A minibinder for an actinomycete carrier domain-containing protein

The target, a carrier domain-containing protein from Actinomycetes (possibly one domain of it), had this sequence: MEHAEVLGTLTEFIREKVLDSAGVEVLPDTPLLEWGILNSLSTTALVVFIGERLGVDVPAERMVGRNFRDLDSITRLVLELENDVRESELGAL

The starting design, a 94-residue minibinder, had this sequence: KKLKESEIEEAKKMAKVFRRVADRAKSWAARNRDGDDGSGSPRKKKIKKKAEELQKLVKKMEEALKKGDDEELKKNVKEAADIFLDLFLILEDQ

Backbone model:
């Protein structure tokens, strides 16, 4: 997937499922953890969503606050993980 | 109040996430328990204790799912999520 596509999908999840479309503006650098938009339940739901919708299982060692600080950080994480899976699959050929 | 099937399925997926994080955190804390500075020992012990508690909560979630006990499931999910986020923040320094 492309950066813009991943960013858009994650932004939509935050706006619709976490903020319940409350009209709060969410930008790619909005500090989701610091502002409490990602709390215990919403962070867990996001990790599940990434696995289900984006097809990416976030490894436990990447489940750290730095990777989930904002939408840009989460987008980069997803793209890195997608690239790692693709390289692994090509190596297995 | 009864949970929808979609909410039950999400809880099952959350349990898998919780288990992965707890197992990794416990493994990490056990591997690093010989830290030389002594201050790492209290942090690693705290991480291990939280990881073990999360493992227990995952088992309770699985039991609640089998029994169809929605109130117990909701309680265990919230408690597990709280510990999960605590580990998120503690492990940031690795």
């Amino acid at each position: 997937m492309e950066h813009a596509e991943v960013l858009g999908t994650l932004t939509e999840f935050i706006r619709e499922k976490v903020l319940d479309s409350a009209g709060v503006e969410v930008l790619p650098d909005t500090p989701l953890l610091e502002w409490g938009i990602l709390n215990s339940l919403s962070t867990t739901a996001l990790v599940v969503f990434i696995g289900e919708r984006l097809g990416v299982d976030v490894p436990a060692e990447r489940m750290v606050g730095r990777n989930f600080r904002d939408l840009d950080s989460i987008t980069r994480l997803v793209l890195e993980l997608e690239n790692d899976v693709r390289e692994s699959e090509l190596g297995a050929l | 109040k009864k949970l929808k099937e979609s909410e039950i399925e999400e809880a099952k997926k959350m349990a898998k996430v919780f288990r992965r994080v707890a197992d990794r955190a416990k493994s990490w804390a056990a591997r690093n328990r010989d830290g030389d500075d002594g201050s790492g020992s209290p942090r690693k012990k705290k991480i291990k204790k939280k990881a073990e508690e999360l493992q227990k909560l995952v088992k309770k979630m699985e039991e609640a799912l089998k029994k169809g006990d929605d109130e117990e499931l909701k309680k265990n999910v919230k408690e597990a999520a709280d510990i999960f986020l605590d580990l998120f923040l503690i492990l940031e320094d690795q």

The site on the target included a helical stretch carrying S40, L41, T43, T44, A45, V47, V48 and E52, with L33 and the loop residue N39 nearby. It continued across the loop residues D57, V58, P59, M63 and V64 and the helical residues A60, E61, G65, R66 and F68. Much of this surface was nonpolar or uncharged, with charged side chains scattered among the rest. The binder faced it with helix 1 and helix 3.

Every structure described here, and every gain, loss or tie, is a computed estimate and was not measured. Each variant was made by swapping binder residues in the best design so far and was compared with that design.

1. The swap R24->Y changed an arginine in helix 1 that had rested against target A60 and formed a salt bridge with target E61. The variant was predicted to bind the target better and became the best design so far. Y24 gave up the salt bridge but lay against both A60 and E61. An exposed ion pair is often worth little because water competes for both charges, and a broad, rigid ring probably covered this patch more effectively than a flexible arginine.

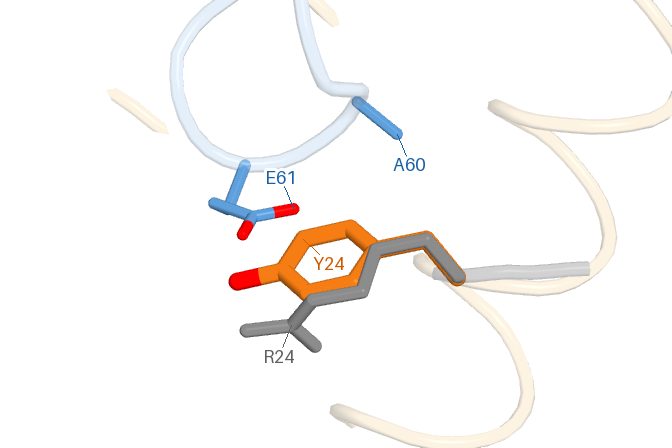
R24->Y beside target A60 and E61, with the old side chain in gray, the new one in orange and the target's residues in blue. Each close-up shows one of several predicted models, with close polar atoms joined by dashes; a bond that most other predictions lack is treated as absent in the text.

2. This variant combined K13->L in helix 1 with L85->K in helix 3. K13 had touched target V48 and formed a salt bridge with E52, while L85 had sat against target N39 and S40. Together the swaps destabilized the modelled complex, and neither was kept. L13 still touched V48 and E52, without the salt bridge. K85 stayed on S40 and hydrogen-bonded to the backbone of target L38, but left N39. Either the lost ion pair or the new charge at 85 could have been costly, and this variant alone could not tell them apart.

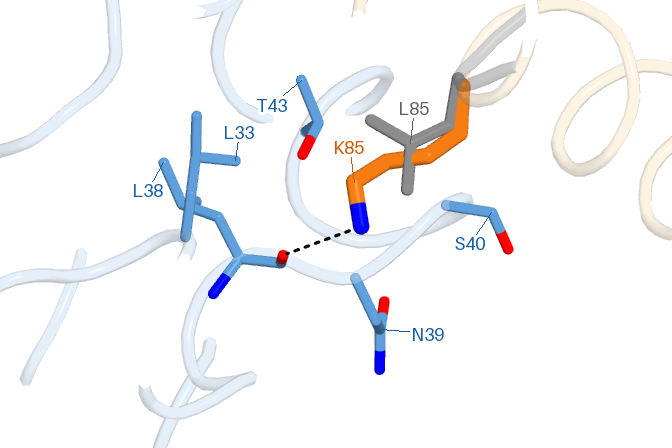
L85->K among target L33, L38, N39, S40 and T43.

3. The swap L85->E put an acid in place of the leucine lying against target N39 and S40. It greatly weakened the predicted interaction and was discarded. E85 touched S40 and hydrogen-bonded to its backbone, but lost N39. Elsewhere, binder K78 came away from target L41, while V17 reached target T44 and F88 reached target L33, suggesting that the binder had shifted. The likely problem was the cost of stripping water from a carboxylate, which the new hydrogen bond did not repay.

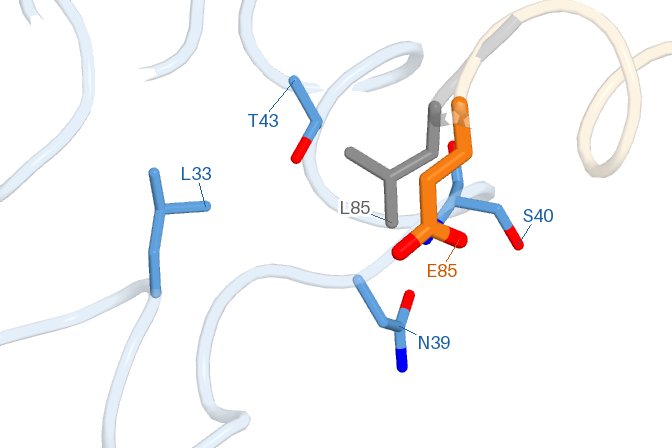
L85->E with target L33, N39, S40 and T43.

4. The swaps F18->L and V21->L were made together in helix 1. F18 had touched target T44, and V21 had touched target A60 and M63. Predicted binding resembled that of the best design so far, and the pair was not carried forward. L18 kept T44, and L21 kept M63 but not A60. Both positions remained hydrophobic, which may have been enough, although opposing effects could also have cancelled.

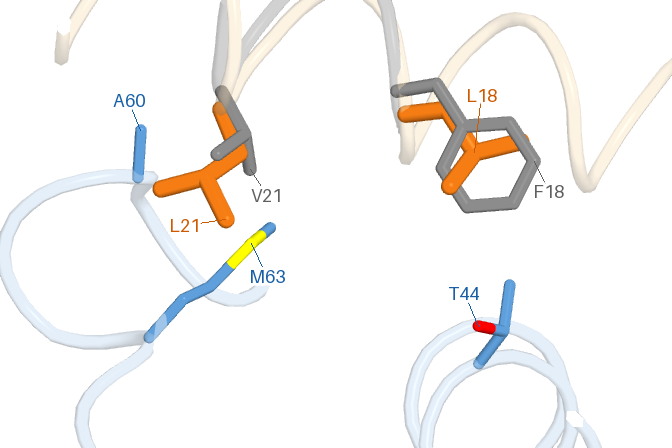
F18->L and V21->L facing target T44, A60 and M63.

5. The swap E92->D shortened an acid near the end of helix 3 that had lain against target G65 and R66 and hydrogen-bonded to their backbone. The variant was expected to bind about as well and was set aside. D92 kept backbone hydrogen bonding with R66, though not with G65, and added a salt bridge to R66 and contact with target V64. Near the binder's end, where water probably had easy access, one polar arrangement seemed as good as the other.

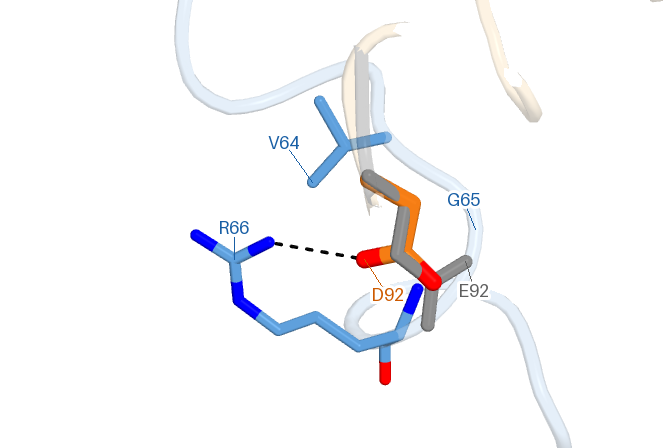
E92->D next to target V64, G65 and R66.

6. The swap L89->F enlarged a helix 3 residue that had only grazed target G65. It stabilized the computed complex, and this variant became the best design so far. F89 settled against target L33 and G65. Binder E92 also gained contact with target V64, while F88 stopped pressing on G65. Glycine has no side chain and leaves its backbone open to a flat ring, so the phenylalanine probably filled space between G65 and L33 that leucine had left empty.

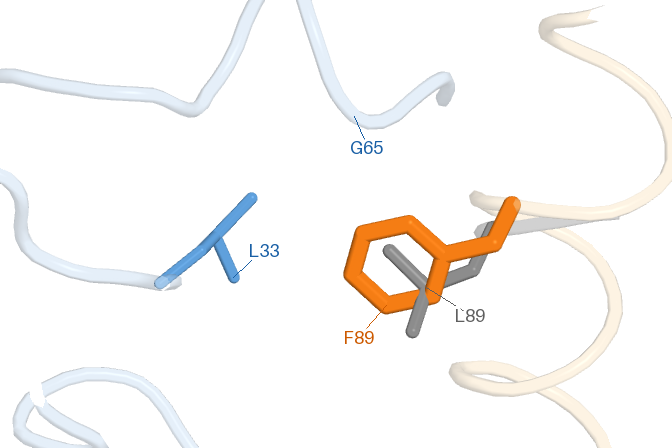
L89->F with target L33 and G65.

7. The swap E92->D was made again, now with F89 present. Here E92 had touched target V64, G65 and R66 and shared backbone hydrogen bonds with R66. The swap left the predicted interaction essentially alone and was not kept. D92 preserved those contacts and added a salt bridge to R66. As before, an extra ion pair at this edge of the site brought no evident benefit.

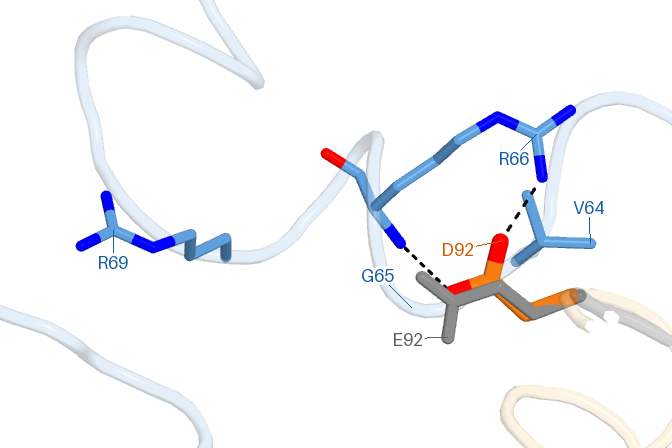
E92->D near target V64, G65, R66 and R69.

8. The swap K13->L was made on its own, replacing the lysine that touched target V48 and paired with target E52. Computed binding was similar to that of the best design so far, which stayed unchanged. L13 touched the same residues without a salt bridge, so either that bridge contributed little or nonpolar contact made up for it. This pointed to L85->K as the likelier cause of the loss in variant 2, although the background now also contained F89.

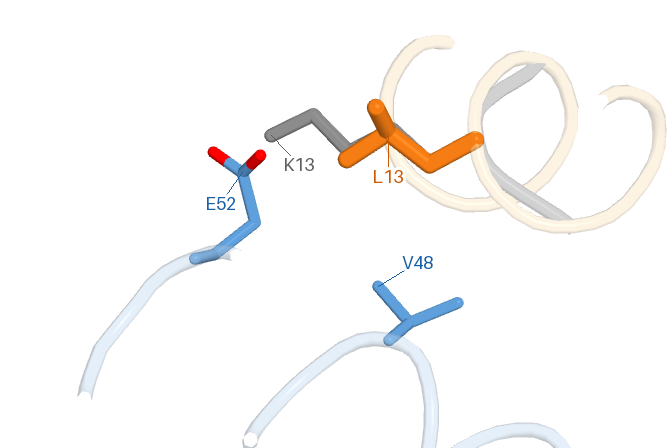
K13->L beside target V48 and E52.

9. The swap E10->L changed a helix 1 glutamate that had only brushed target A45 and V48. The variant was predicted to bind about equally well and was not adopted. L10 made firmer contact with V48, but a leucine at the rim may have stayed too exposed to bury much useful surface.

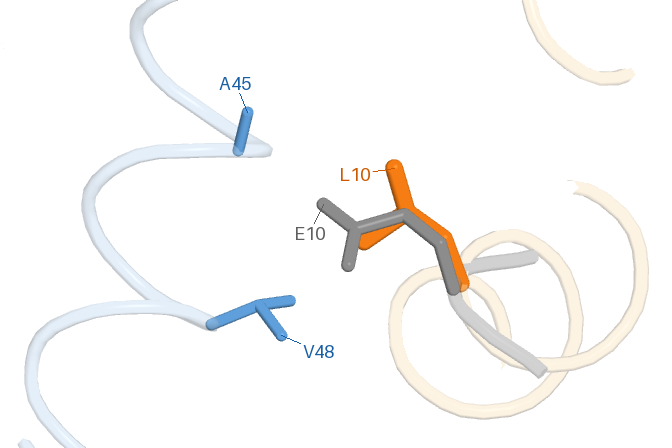
E10->L near target A45 and V48.

10. The swap Y24->I replaced the ring lying across target A60 and E61 with a branched aliphatic side chain. It strongly destabilized the modelled complex, so Y24 stayed. I24 touched A60 but not E61. Binder R20 gained a salt bridge with target D57, while at the other helix F88 lost its backbone hydrogen bond to target G65. Hydrophobicity alone was evidently insufficient at 24. Isoleucine probably lacked the reach and flat face of tyrosine, and the distant change suggested that the binder sat differently as a result.

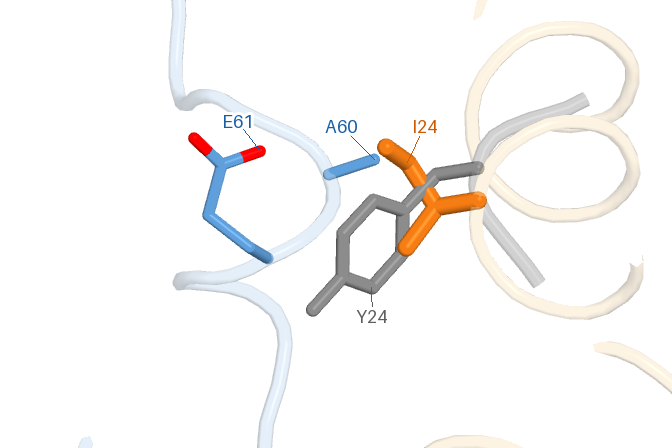
Y24->I with target A60 and E61.

11. The swap F89->N put a small amide in place of the ring that touched target L33 and G65. It weakened the computed interaction and was dropped. N89 found no lasting contact with the target, and its neighbours loosened too: L85 lost target T43, E92 lost target V64, and F88 lost its backbone hydrogen bond to G65. Together with the earlier gain over leucine, this suggested that a large nonpolar residue at 89 helped seat this whole end of helix 3.

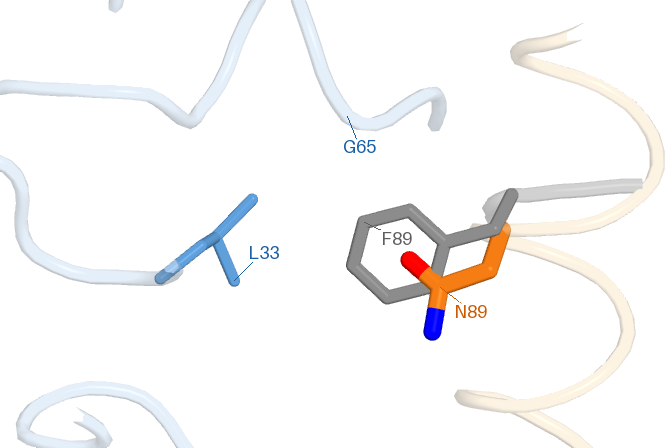
F89->N facing target L33 and G65.

12. The swap F84->N removed a helix 3 ring that had touched target T43, T44 and M63. Predicted binding stayed close to that of the best design so far, and the swap was not retained. N84 made only glancing contact with T44, and binder L85 lost target N39. The contacts did not explain why so much could be lost at so little apparent cost. A residue can sit in the middle of an interface without being essential to it.

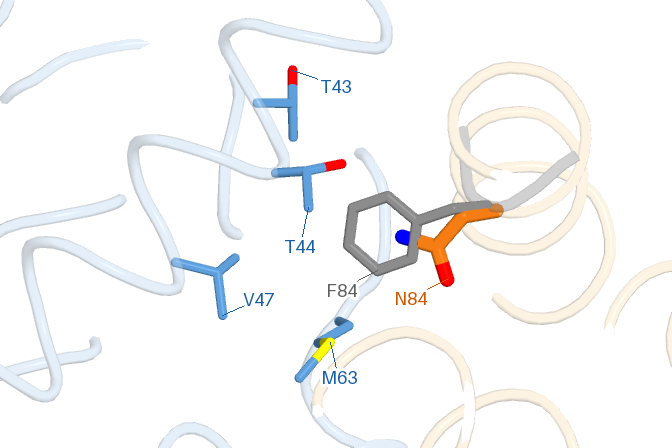
F84->N among target T43, T44, V47 and M63.

13. The swap L85->T shortened the leucine that by now touched target N39, S40 and T43. The variant was expected to bind worse, and L85 remained. T85 kept S40 and T43 but lost N39, and binder F84 also came away from T43. Threonine is uncharged, so charge could not account for every loss at this position. The lysine, glutamate and threonine variants all added polarity and all lost N39, which suggested that leucine's nonpolar bulk and shape mattered. Threonine's weaker preference for helices may have added to the cost.

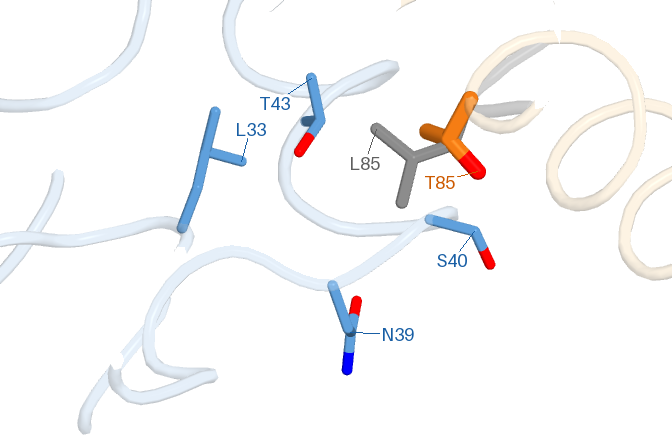
L85->T with target L33, N39, S40 and T43.

14. The swap F88->Q changed a helix 3 residue whose ring had touched target T43, M63, V64 and F68 and whose backbone hydrogen-bonded to target G65. It destabilized the predicted complex and was not kept. Q88 held on to M63, V64 and the backbone bond but lost T43 and F68, while binder L85 lost target N39 and T43. A polar amide was probably a poor filling for this largely hydrophobic hollow.

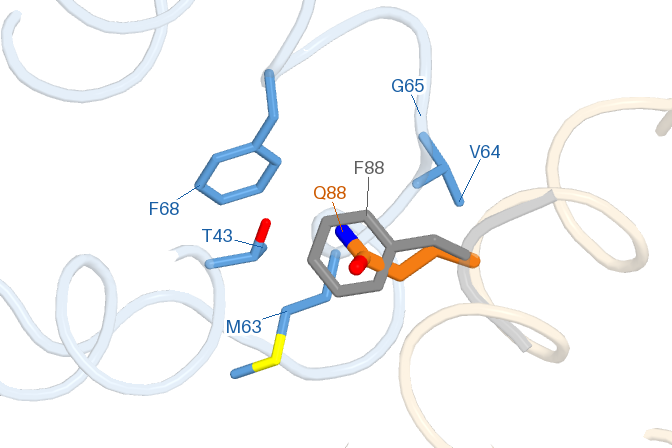
F88->Q among target T43, M63, V64, G65 and F68.

15. The swap Y24->K returned a positive charge to the position where tyrosine covered target A60 and E61. It weakened the modelled interaction, and the tyrosine was retained. K24 touched only A60 and formed no salt bridge with E61. Binder V17 lost target M63, while E92 gained a hydrogen bond to the backbone of target G65. With arginine, isoleucine and lysine all behind tyrosine, the likeliest reading was that this spot favored a broad ring lying over both residues.

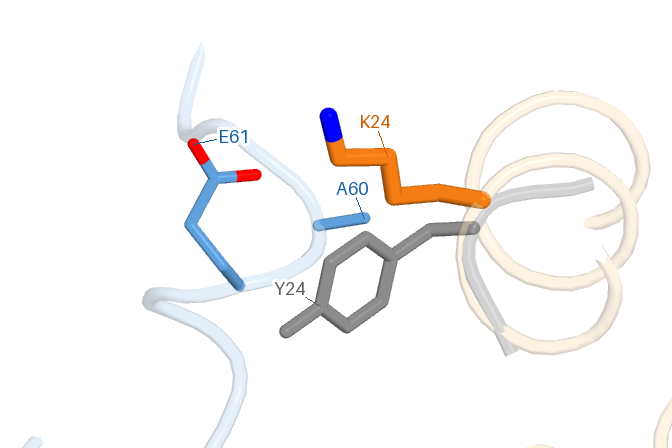
Y24->K beside target A60 and E61.

16. The swap F84->H put a smaller, polar ring in place of the one touching target T43, T44 and M63. Computed binding matched that of the best design so far fairly closely, and F84 stayed. H84 hydrogen-bonded to T44 and kept M63, but left T43. The new bond might have offset the lost packing, but since asparagine had also been tolerated, it was simpler to infer that little depended on this side chain.

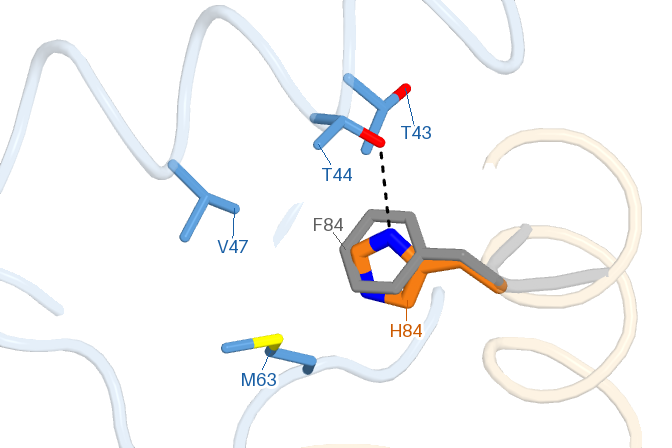
F84->H with target T43, T44, V47 and M63.

17. The swap V17->W greatly enlarged a helix 1 residue that had touched target V47 and M63. The variant was predicted to bind about as well and was not carried forward. W17 kept both contacts and spread to target V48, D57 and V58. Binder R20 exchanged its hydrogen bond to the V58 backbone for a salt bridge with D57, and F84 moved from target T43 to V47. There was apparently room for the indole, but rearranging its neighbours may have cancelled the value of the added surface.

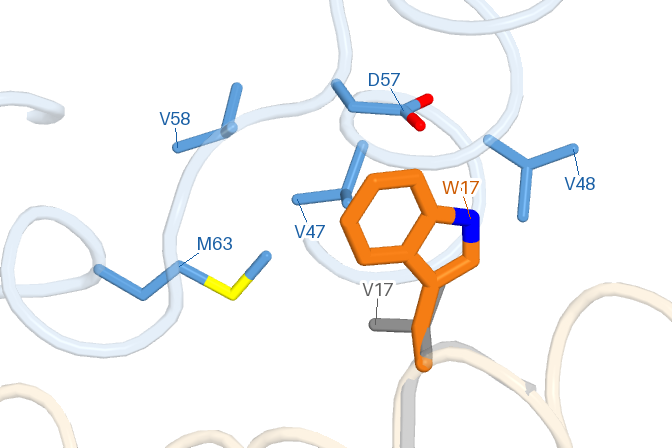
V17->W among target V47, V48, D57, V58 and M63.

18. This variant combined R20->K in helix 1 with L91->Y in helix 3. R20 had hydrogen-bonded to the backbone of target V58, and L91 had made only faint contact with target V64. Predicted binding surpassed that of the best design so far, and both swaps were carried forward. K20 kept the V58 bond and added a salt bridge to target D57. Y91 still only skimmed V64, and binder E92 lost its packing against target R66. Lysine's ability to meet the acid and the backbone at once offered a plausible explanation, but neither swap was tested alone, so neither could be given the credit.

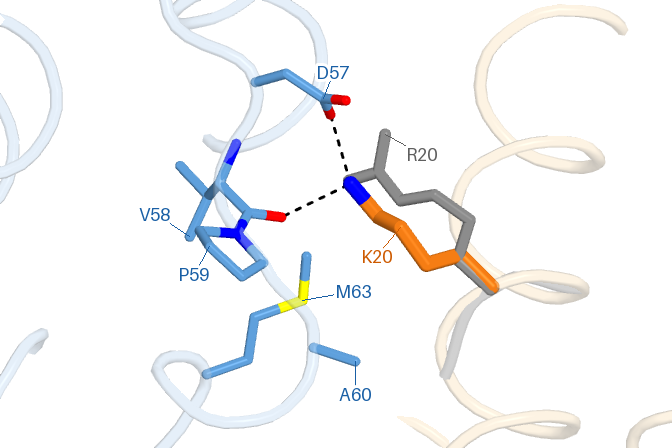
R20->K near target D57, V58, P59, A60 and M63.

19. The swaps F88->M and E92->D were made together. F88 had touched target T43, M63, V64 and F68, with a backbone hydrogen bond to G65, while E92 now lay only loosely against target V64, G65 and R66. The pair left the computed stability of the complex about the same and was not adopted. M88 kept all of the phenylalanine's contacts. D92 touched G65, hydrogen-bonded to the backbone of G65 and R66, and formed a salt bridge with R66, while binder V21 lost target M63. Since E92->D alone had been neutral in earlier backgrounds, methionine was probably a fair substitute at 88, supplying the nonpolar bulk that glutamine had lacked.

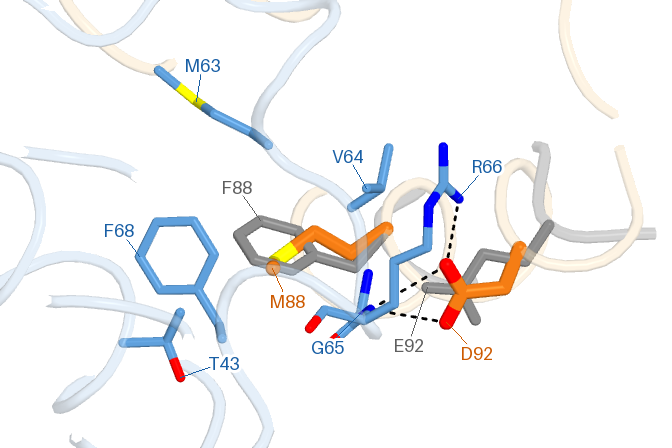
F88->M and E92->D with target T43, M63, V64, G65, R66 and F68.

The best design overall was variant 18, which carried R20->K, R24->Y, L89->F and L91->Y. It was predicted to bind far better than the starting design, and its interface was modelled with confidence.

Its sequence was: KKLKESEIEEAKKMAKVFRKVADYAKSWAARNRDGDDGSGSPRKKKIKKKAEELQKLVKKMEEALKKGDDEELKKNVKEAADIFLDLFFIYEDQ

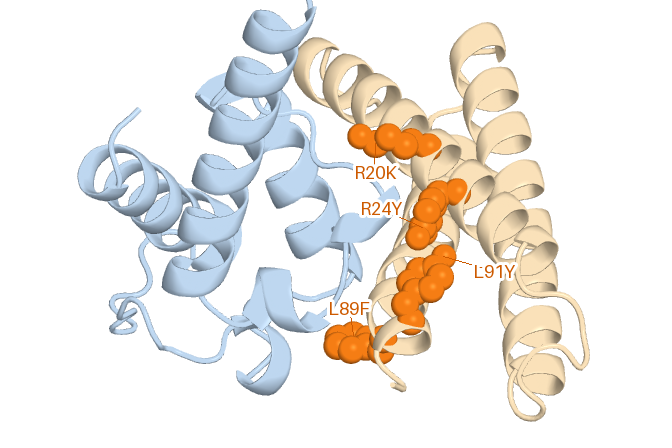
The whole final complex, with the target in pale blue, the binder in pale orange and the side chains that differ from the start as orange spheres.

Taken together, the predictions favored a binder anchored by a tyrosine on helix 1 and a hydrophobic cluster on helix 3. Position 24 did best with an aromatic ring across target A60 and E61. Position 85 favored leucine against target N39, S40 and T43. Position 88 called for a large nonpolar side chain, phenylalanine or probably methionine, among target T43, M63, V64 and F68, and position 89 favored phenylalanine against target L33 and G65. Lysine at 20, meeting target D57 and the V58 backbone, was favored together with tyrosine at 91. Positions 10, 13, 17, 84 and 92 tolerated the swaps tried, as did 18 and 21 when changed as a pair, while M14, K78, A81 and D82 touched the target but were never varied.

The predictions argued against charged or small polar residues at 85, polar amides at 88 or 89, and isoleucine, lysine or arginine in place of tyrosine at 24. They also gave little reason to trade a well-fitted nonpolar side chain for a hydrogen bond, or to count on an extra salt bridge at the rim alone.